Fitting a helical minibinder to an oily patch on an SRPBCC protein

Leucine, methionine, valine and phenylalanine offer a binder plenty of oily surface to bury, but no side-chain hydrogen bonds to steer by. This site, on an SRPBCC domain-containing protein from Methylocystis sp. B8, is built mostly from such residues, with charged arginines alongside. The problem is to cover the nonpolar surface while accommodating those charges.

The target sequence is: MVQRHIETEIEIEAPAACVWGILTDFNHMPSWNPFITGISGNLAQGETLSLRIAPPGKPAMRFNPVVLALSPNSELRWLGRVFVKGLLDGEHYFLLEPLDEKRTRLRHGEIFSGLLAGMLSGMLPATQQGFEAMNSALKAQAEMRQKS

The starting binder, 81 residues long, is: MSEEEREEFRRRIIRDLERAIEDIEEAMRRGGNRDHLEFLLNHARRLVERLKRGTEDDESLEWIAFLTKIIRKYLEKYLNQ

The predicted pose of the binder on its target:
């Protein structure tokens, strides 16, 4: 099976708990996030979420990922299936690393796998741009809250 | 999209998928990877049946069109002369 891996990174001047709180507040996600335009469900390991993403310049996609890992203030990871298992699967992750009590490094990535994963070359730049746009928006939200 | 535009778009996707089905069958005749091609054939046929029901919204049609393009690109390695 072919894999493709995208990872982006950004430093945020806010504590990991603050970043985590914004990231996991699904009700407010669409108000600030240009990439994840809808998300709902019970956030717990093994549960299925409802998700809508809108990569720049590509059709919006809806799917129901299963939460693979949930470590508060540290890791959120889920596995989404495009249509059927094995055709095109995406493992999406957010890793928060405290740099100190006021700063956090976010690593935001996805591992694509399945029969068609090797054909995604035309989509990868838009996906990376979407991740970077989300990272910047999350940074702005978190840093805005630190000013209060 | 208007209903007429959606209907025309849906029919175009069906034609592209039916062409992909023919290409999968040809790739199988040429001795391509049977497990992969049968998997793809089954799902391409299911997509055609789904589209023929006529119930997809604009976003779903766009995504199926994109998936169809990806499938056809994948098949090029079997049909390149």
């Amino acid at each position: 099976m072919v894999q493709r891996h995208i990872e982006t990174e950004i430093e945020i001047e806010a504590p990991a708990a603050c970043v985590w709180g914004i990231l996991t507040d699904f009700n407010h996600m669409p108000s600030w996030n240009p990439f994840i335009t809808g998300i709902s469900g019970n956030l717990a390991q093994g549960e299925t979420l409802s998700l809508r993403i809108a990569p720049p310049g590509k059709p919006a996609m809806r799917f129901n990922p299963v939460v693979l890992a949930l470590s508060p203030n540290s890791e959120l990871r889920w596995l989404g299936r495009v249509f059927v298992k094995g055709l095109l699967d995406g493992e999406h992750y957010f890793l928060l690393e405290p740099l100190d009590e006021k700063r956090t490094r976010l690593r935001h990535g996805e591992i694509f796998s399945g029969l068609l994963a090797g054909m995604l070359s035309g989509m990868l730049p838009a996906t990376q741009q979407g991740f970077e746009a989300m990272n910047s928006a999350l940074k702005a939200q978190a840093e805005m809250r630190q000013k209060s | 999209m208007s209903e007429e535009e959606r209907e025309e778009f849906r029919r175009r996707i069906i034609r592209d998928l039916e062409r992909a089905i023919e290409d999968i069958e040809e790739a199988m005749r040429r001795g391509g990877n049977r497990d992969h091609l049968e998997f793809l054939l089954n799902h391409a046929r299911r997509l055609v049946e789904r589209l023929k029901r006529g119930t997809e919204d604009d976003e779903s049609l766009e995504w199926i069109a994109f998936l169809t393009k990806i499938i056809r690109k994948y098949l090029e390695k079997y049909l390149n002369q």

Nothing here has been made or assayed, so every structure and binding effect is a prediction. Each mutant is built on, and compared with, the best design so far, called the template.

At the start, the binder's second helix lies against the target's loop residues Phe83, Val84, Leu87 and Leu115. Its third helix runs from the target's Arg52 and Arg62, past Met61, to a helix bearing Leu116, Met119 and Met123.

What does L47F+F66Y do? It underperforms in silico. In the template, the binder's Leu47 rests on the target's Phe83, and its Phe66 on the target's Met123. The edits add bulk at one nonpolar contact and a hydroxyl at the other. Either could disturb the fit, but the mutant has no reliable pose to inspect.

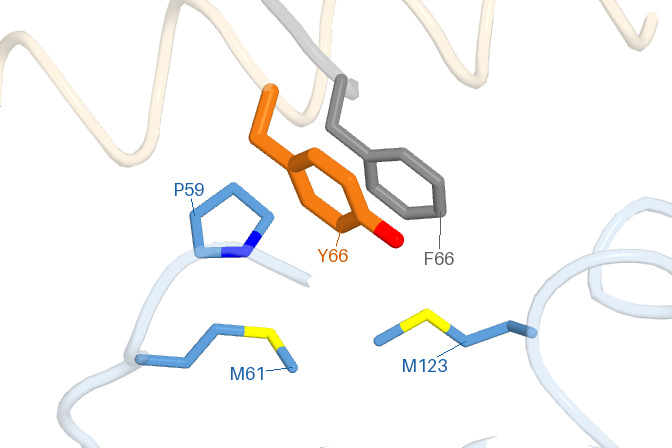
F66Y beside the target's Pro59, Met61 and Met123, with the old side chain gray, the new one orange and target residues blue. In every panel, a dashed line is a polar contact in that particular model; some don't hold up in repeat predictions, and the text doesn't count them.

How does E62N+Y74F fare? This pair is computed to be favorable and becomes the template. On the third helix, Asn62 keeps Glu62's contact with the target's Pro59, while Phe74 covers the target's Leu115, Leu116 and Met119 as tyrosine did. The binder's Leu40 and His43 also reach the target's Leu87. Shedding a charge and a hydroxyl may suit these nonpolar neighbors, though neither edit can take the credit alone.

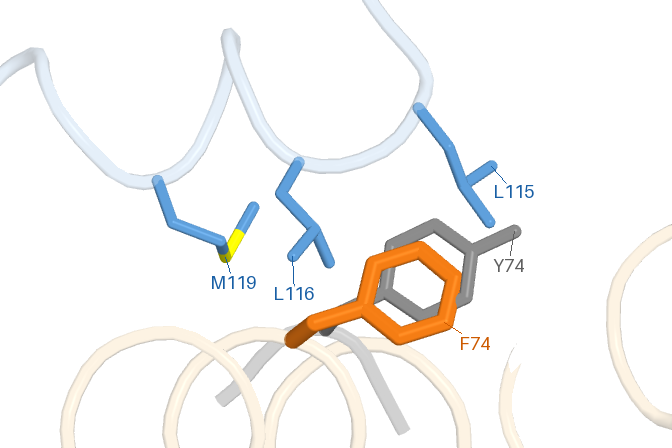
Y74F with the target's Leu115, Leu116 and Met119.

What about L47F+E59Q+F74D? It underperforms badly in silico, with no dependable pose. The template's Glu59 forms salt bridges with the target's Arg52 and Arg62, which neutral glutamine cannot do. Aspartate at binder position 74 replaces a ring on an oily surface with a charge. Both are plausible costs, on top of any from enlarging the binder's Leu47.

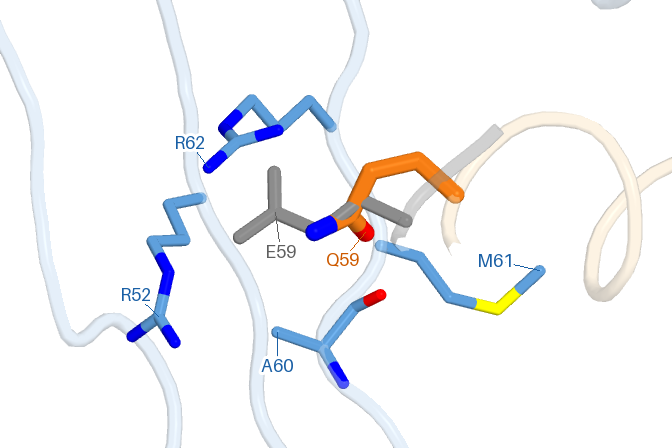
E59Q with the target's Arg52, Ala60, Met61 and Arg62.

What happens with F39Y+E59K+F66I? The mutant is computed to be strongly unfavorable, and its placement is uncertain. Lysine reverses the charge that faced the target's arginines. The binder's Phe39, previously against the target's Val84 and Leu87, gains a hydroxyl, and position 66 loses the ring that met the target's Met123. Charge repulsion is a likely contributor.

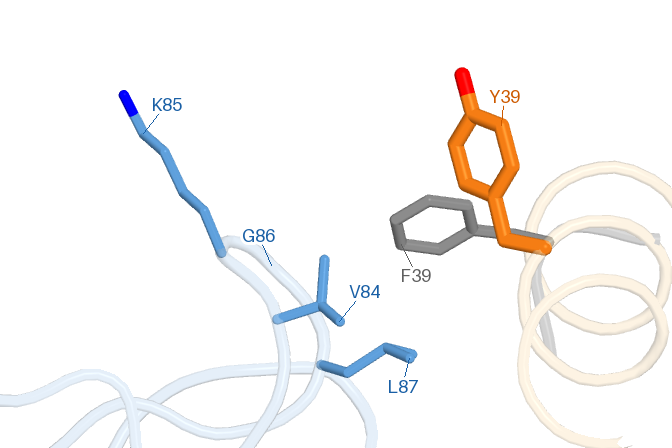
F39Y, laid onto the template's pose, with the target's Val84, Lys85, Gly86 and Leu87.

Where does E25R+I70L land? It outperforms the template in silico, and both edits carry forward. Binder position 25, on the first helix, has no lasting target contact either way. Leu70 meets the target's Leu116, Met119 and Leu120, just as isoleucine did. Elsewhere, the binder's Arg46 gains the target's Phe83, while its Leu40 and His43 leave the target's Leu87. Leucine generally suits helices better than isoleucine, which may help, but the contacts do not settle the cause.

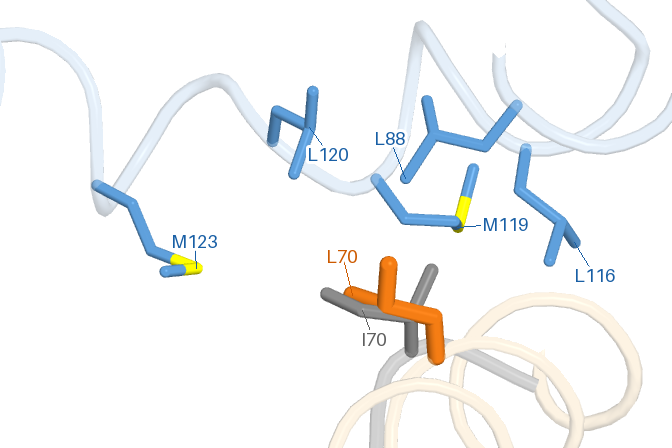
I70L among the target's Leu88, Leu116, Met119, Leu120 and Met123.

And E8R+H36K+E56D? These edits are computed to be favorable and join the template. Binder positions 8, on the first helix, and 56, in a loop, stay clear of steady target contact. Lys36 replaces histidine against the target's Leu115, presumably using the hydrocarbon part of its chain. The binder's Trp63 adds a contact with the target's Phe63, but little else explains the gain.

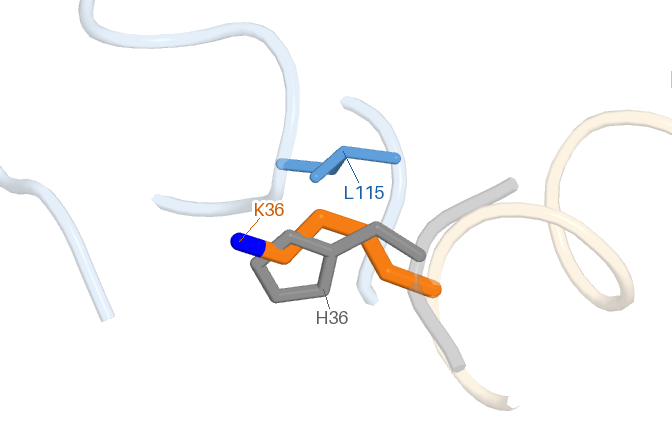
H36K next to the target's Leu115.

How does F39L+F66L compare? It underperforms by a wide margin in silico. The binder's Phe39 lay on the target's Gly86 and Leu87, whereas Leu39 only grazes the target's Val84. Leu66 keeps the target's Met123 but loses Met61. The binder's Asn62 also loses a hydrogen bond it had acquired to the backbone of the target's Ala60. Leucine is oily too, so the missing ingredient may be the size and shape of the rings.

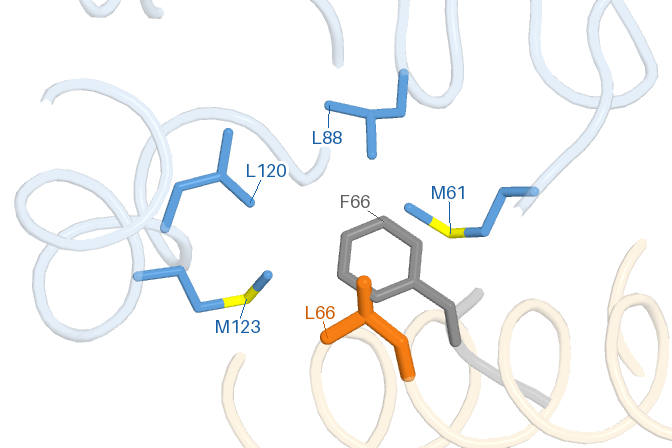
F66L with the target's Met61, Leu88, Leu120 and Met123.

What comes of R46E+L47I? The pair is computed to be highly unfavorable. Both template residues sit on the second helix against the target's Phe83. Ile47 stays in touch, but Glu46 merely brushes it, and the binder's His43 and Trp63 lose it. Despite new contacts elsewhere, including one from the binder's Arg50 to the same ring, the packing around it appears to loosen.

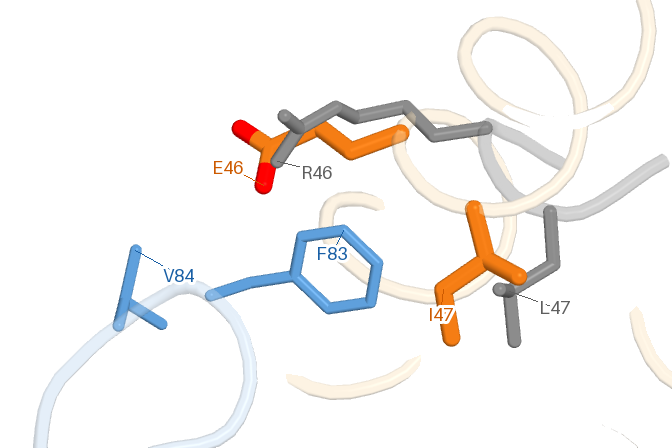
R46E+L47I with the target's Phe83 and Val84.

What is the effect of F66Y+L70P+I71V? In silico, the mutant heavily underperforms. The binder's Tyr66 keeps the target's Met123 but trades Met61 for Lys58 and Pro59. Pro70 loses the target's Leu116, which Val71 still touches as isoleucine did. Proline lacks the backbone NH that a helix needs, so it may also distort the binder's third helix.

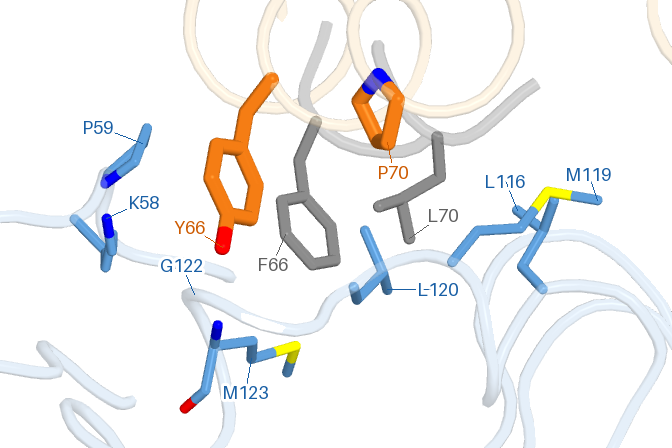
F66Y+L70P with the target's Lys58, Pro59, Leu116, Met119, Leu120, Gly122 and Met123.

How about N62K+K73R? It is computed to be very unfavorable. The binder's Arg73 preserves lysine's packing and backbone hydrogen bond with the target's Met119. Lys62 still touches the target's Pro59 but gives up asparagine's hydrogen bond to Ala60, and the binder's Glu59 loses packing on the target's Met61 and Arg62. The visible damage centers near binder position 62, though K73R is not cleared.

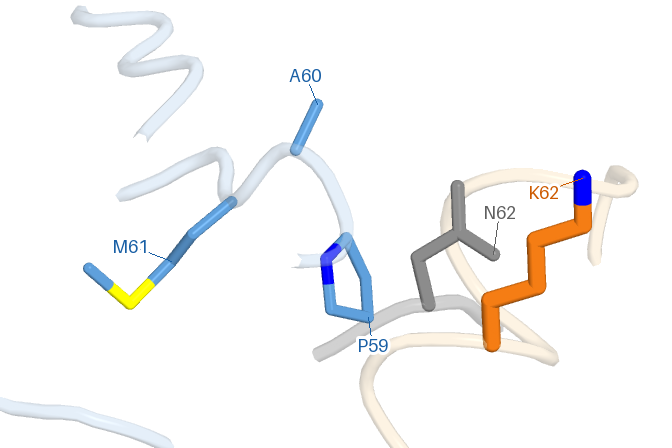
N62K with the target's Pro59, Ala60 and Met61.

What does L47K+N62Y+K73R bring? This mutant also underperforms severely in silico. The binder's Lys47 leaves the target's Phe83, as do its His43 and Arg46. Tyr62 hydrogen-bonds to the target's Lys58 instead of Ala60, while Arg73 again keeps lysine's contacts. The new polar bond apparently cannot make up for these losses.

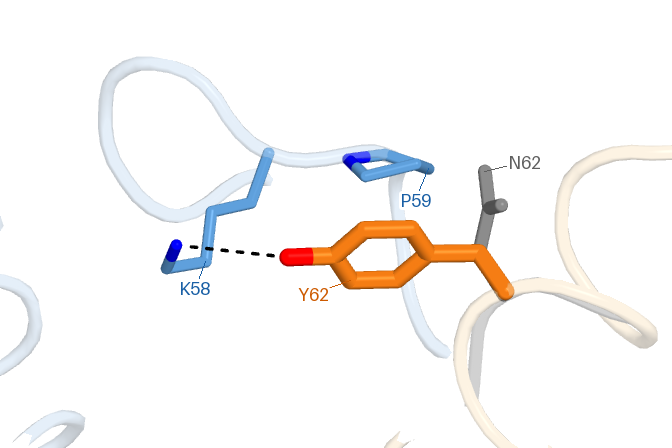
N62Y, with the old binder laid onto the new pose, beside the target's Lys58 and Pro59.

What follows from F66L+L70I? It is computed to be strongly unfavorable. This time the binder's Leu66 retains both the target's Met61 and Met123, while Ile70 loses the target's Leu120. That small change hardly explains so large a drop. Keeping the same neighbors may not mean filling the space between them equally well.

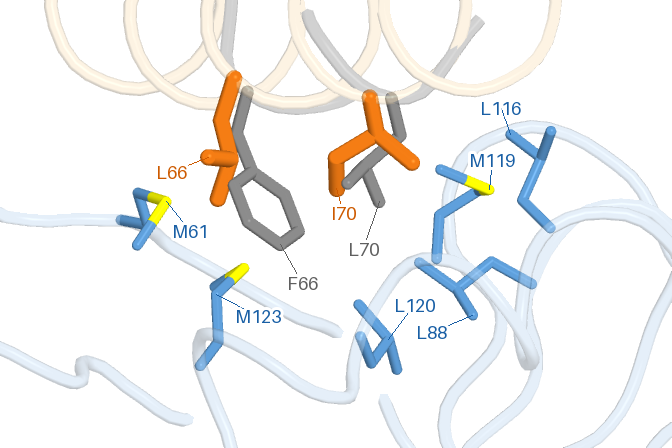
F66L+L70I with the target's Met61, Leu88, Leu116, Met119, Leu120 and Met123.

How does R46Q+F74W perform? It is computed to be about neutral, so the template stays. The binder's Gln46 takes over arginine's contact with the target's Phe83, and Trp74 covers the target's Leu115, Leu116 and Met119 as phenylalanine did. Unless the effects cancel, position 46 can do without a positive charge and position 74 has room for a larger ring.

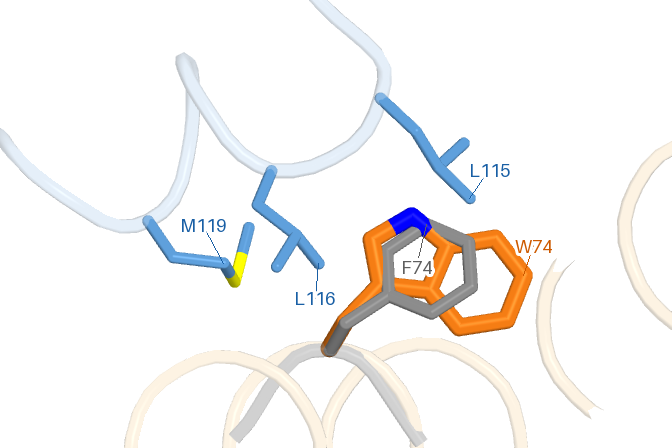
F74W with the target's Leu115, Leu116 and Met119.

What about R46K+E59K? The pair underperforms dramatically in silico. The binder's Lys46 fails to hold the target's Phe83. Lys59 forfeits glutamate's salt bridges and puts a positive charge near the target's Arg62, and the binder's Asn62 loses its hydrogen bond. Repulsion probably matters here, although the lost packing could contribute too.

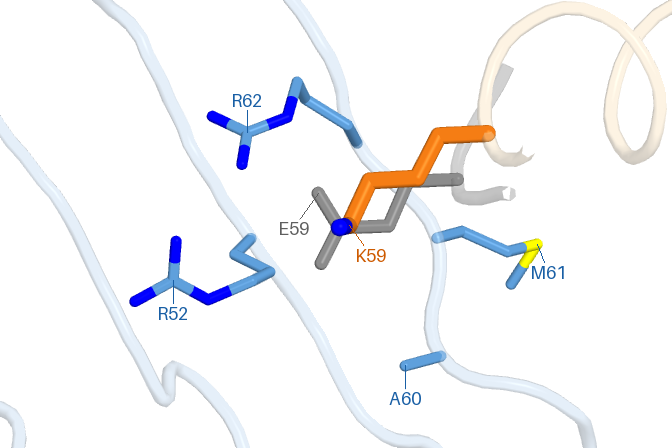
E59K with the target's Arg52, Ala60, Met61 and Arg62.

Where does D57A+N62L stand? It is computed to be unfavorable. The binder's loop residue Asp57 by now only skims the target's Arg62, and alanine makes no steady contact. Leu62 keeps the target's Pro59, but its side chain cannot hydrogen-bond to Ala60. That bond is missing with lysine and tyrosine as well, which suggests a role for asparagine's short amide.

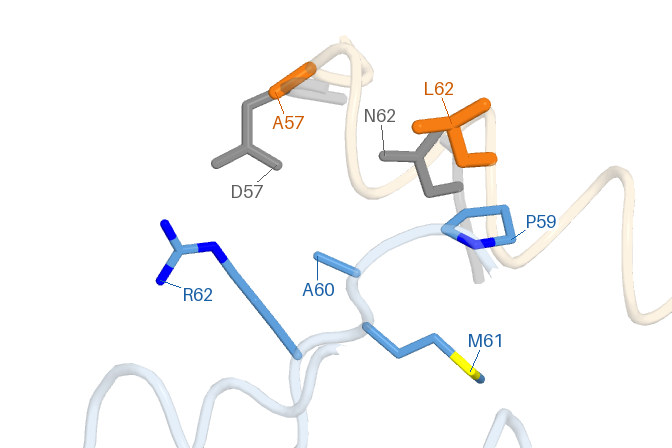
D57A+N62L with the target's Pro59, Ala60, Met61 and Arg62.

What happens with E59T+L70Y+I71T? It is computed to be deeply unfavorable and yields no trustworthy pose. Thr59 lacks the charge that paired with the target's arginines. Tyr70 brings a bulky ring to where leucine fitted among the target's Leu116, Met119 and Leu120, and Thr71 makes a contact with Leu116 more polar. Any of these could be responsible.

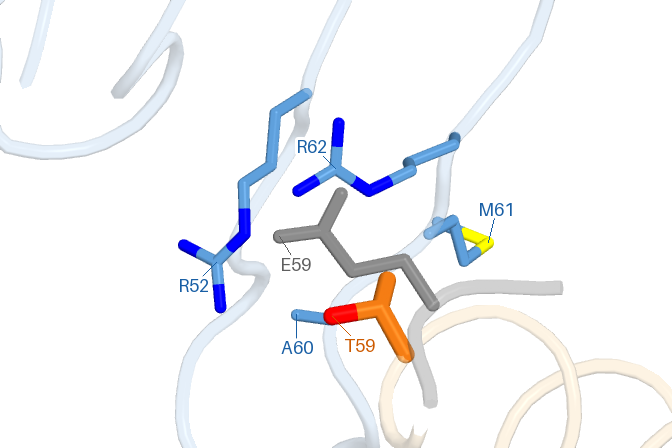
E59T with the target's Arg52, Ala60, Met61 and Arg62.

The best design carries E8R+E25R+H36K+E56D+E62N+I70L+Y74F. It far outperforms the starting binder in silico, and its interface is predicted with confidence.

Its sequence is: MSEEERERFRRRIIRDLERAIEDIREAMRRGGNRDKLEFLLNHARRLVERLKRGTDDDESLNWIAFLTKLIRKFLEKYLNQ

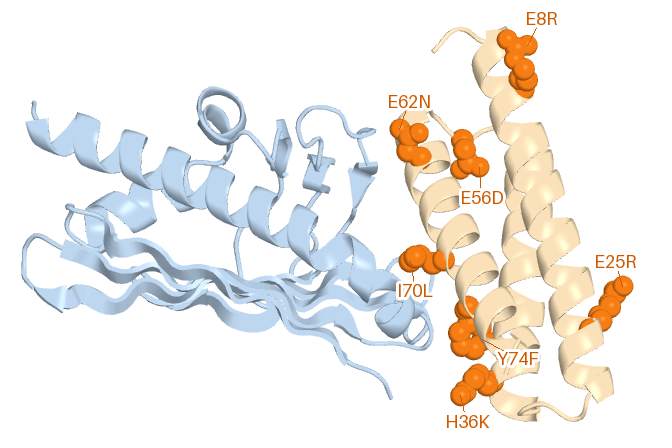
The final complex, with the target pale blue, the binder pale orange and side chains that differ from the start as orange spheres.

So what does this target want? Because the edits came in groups, each preference is an inference, but the predictions favor a closely fitted nonpolar face. On the binder's third helix, that means Phe66 against the target's Met61 and Met123, Leu70 among Leu116, Met119 and Leu120, and phenylalanine or tryptophan at 74 over Leu115, Leu116 and Met119. The binder's Trp63 and Leu67, never edited, cover the target's Val82 and Phe83. On the second helix, the predictions favor Phe39 over the target's Gly86 and Leu87, with Leu47 and either arginine or glutamine at 46 against Phe83.

At the polar edge, they favor the binder's Glu59 facing the target's Arg52 and Arg62, and its Asn62 bonded to the backbone of the target's Ala60. They argue against removing or reversing the charge at binder position 59, shrinking or hydroxylating the rings at 39 and 66, putting charges at 47 or 74, and placing proline in the third helix.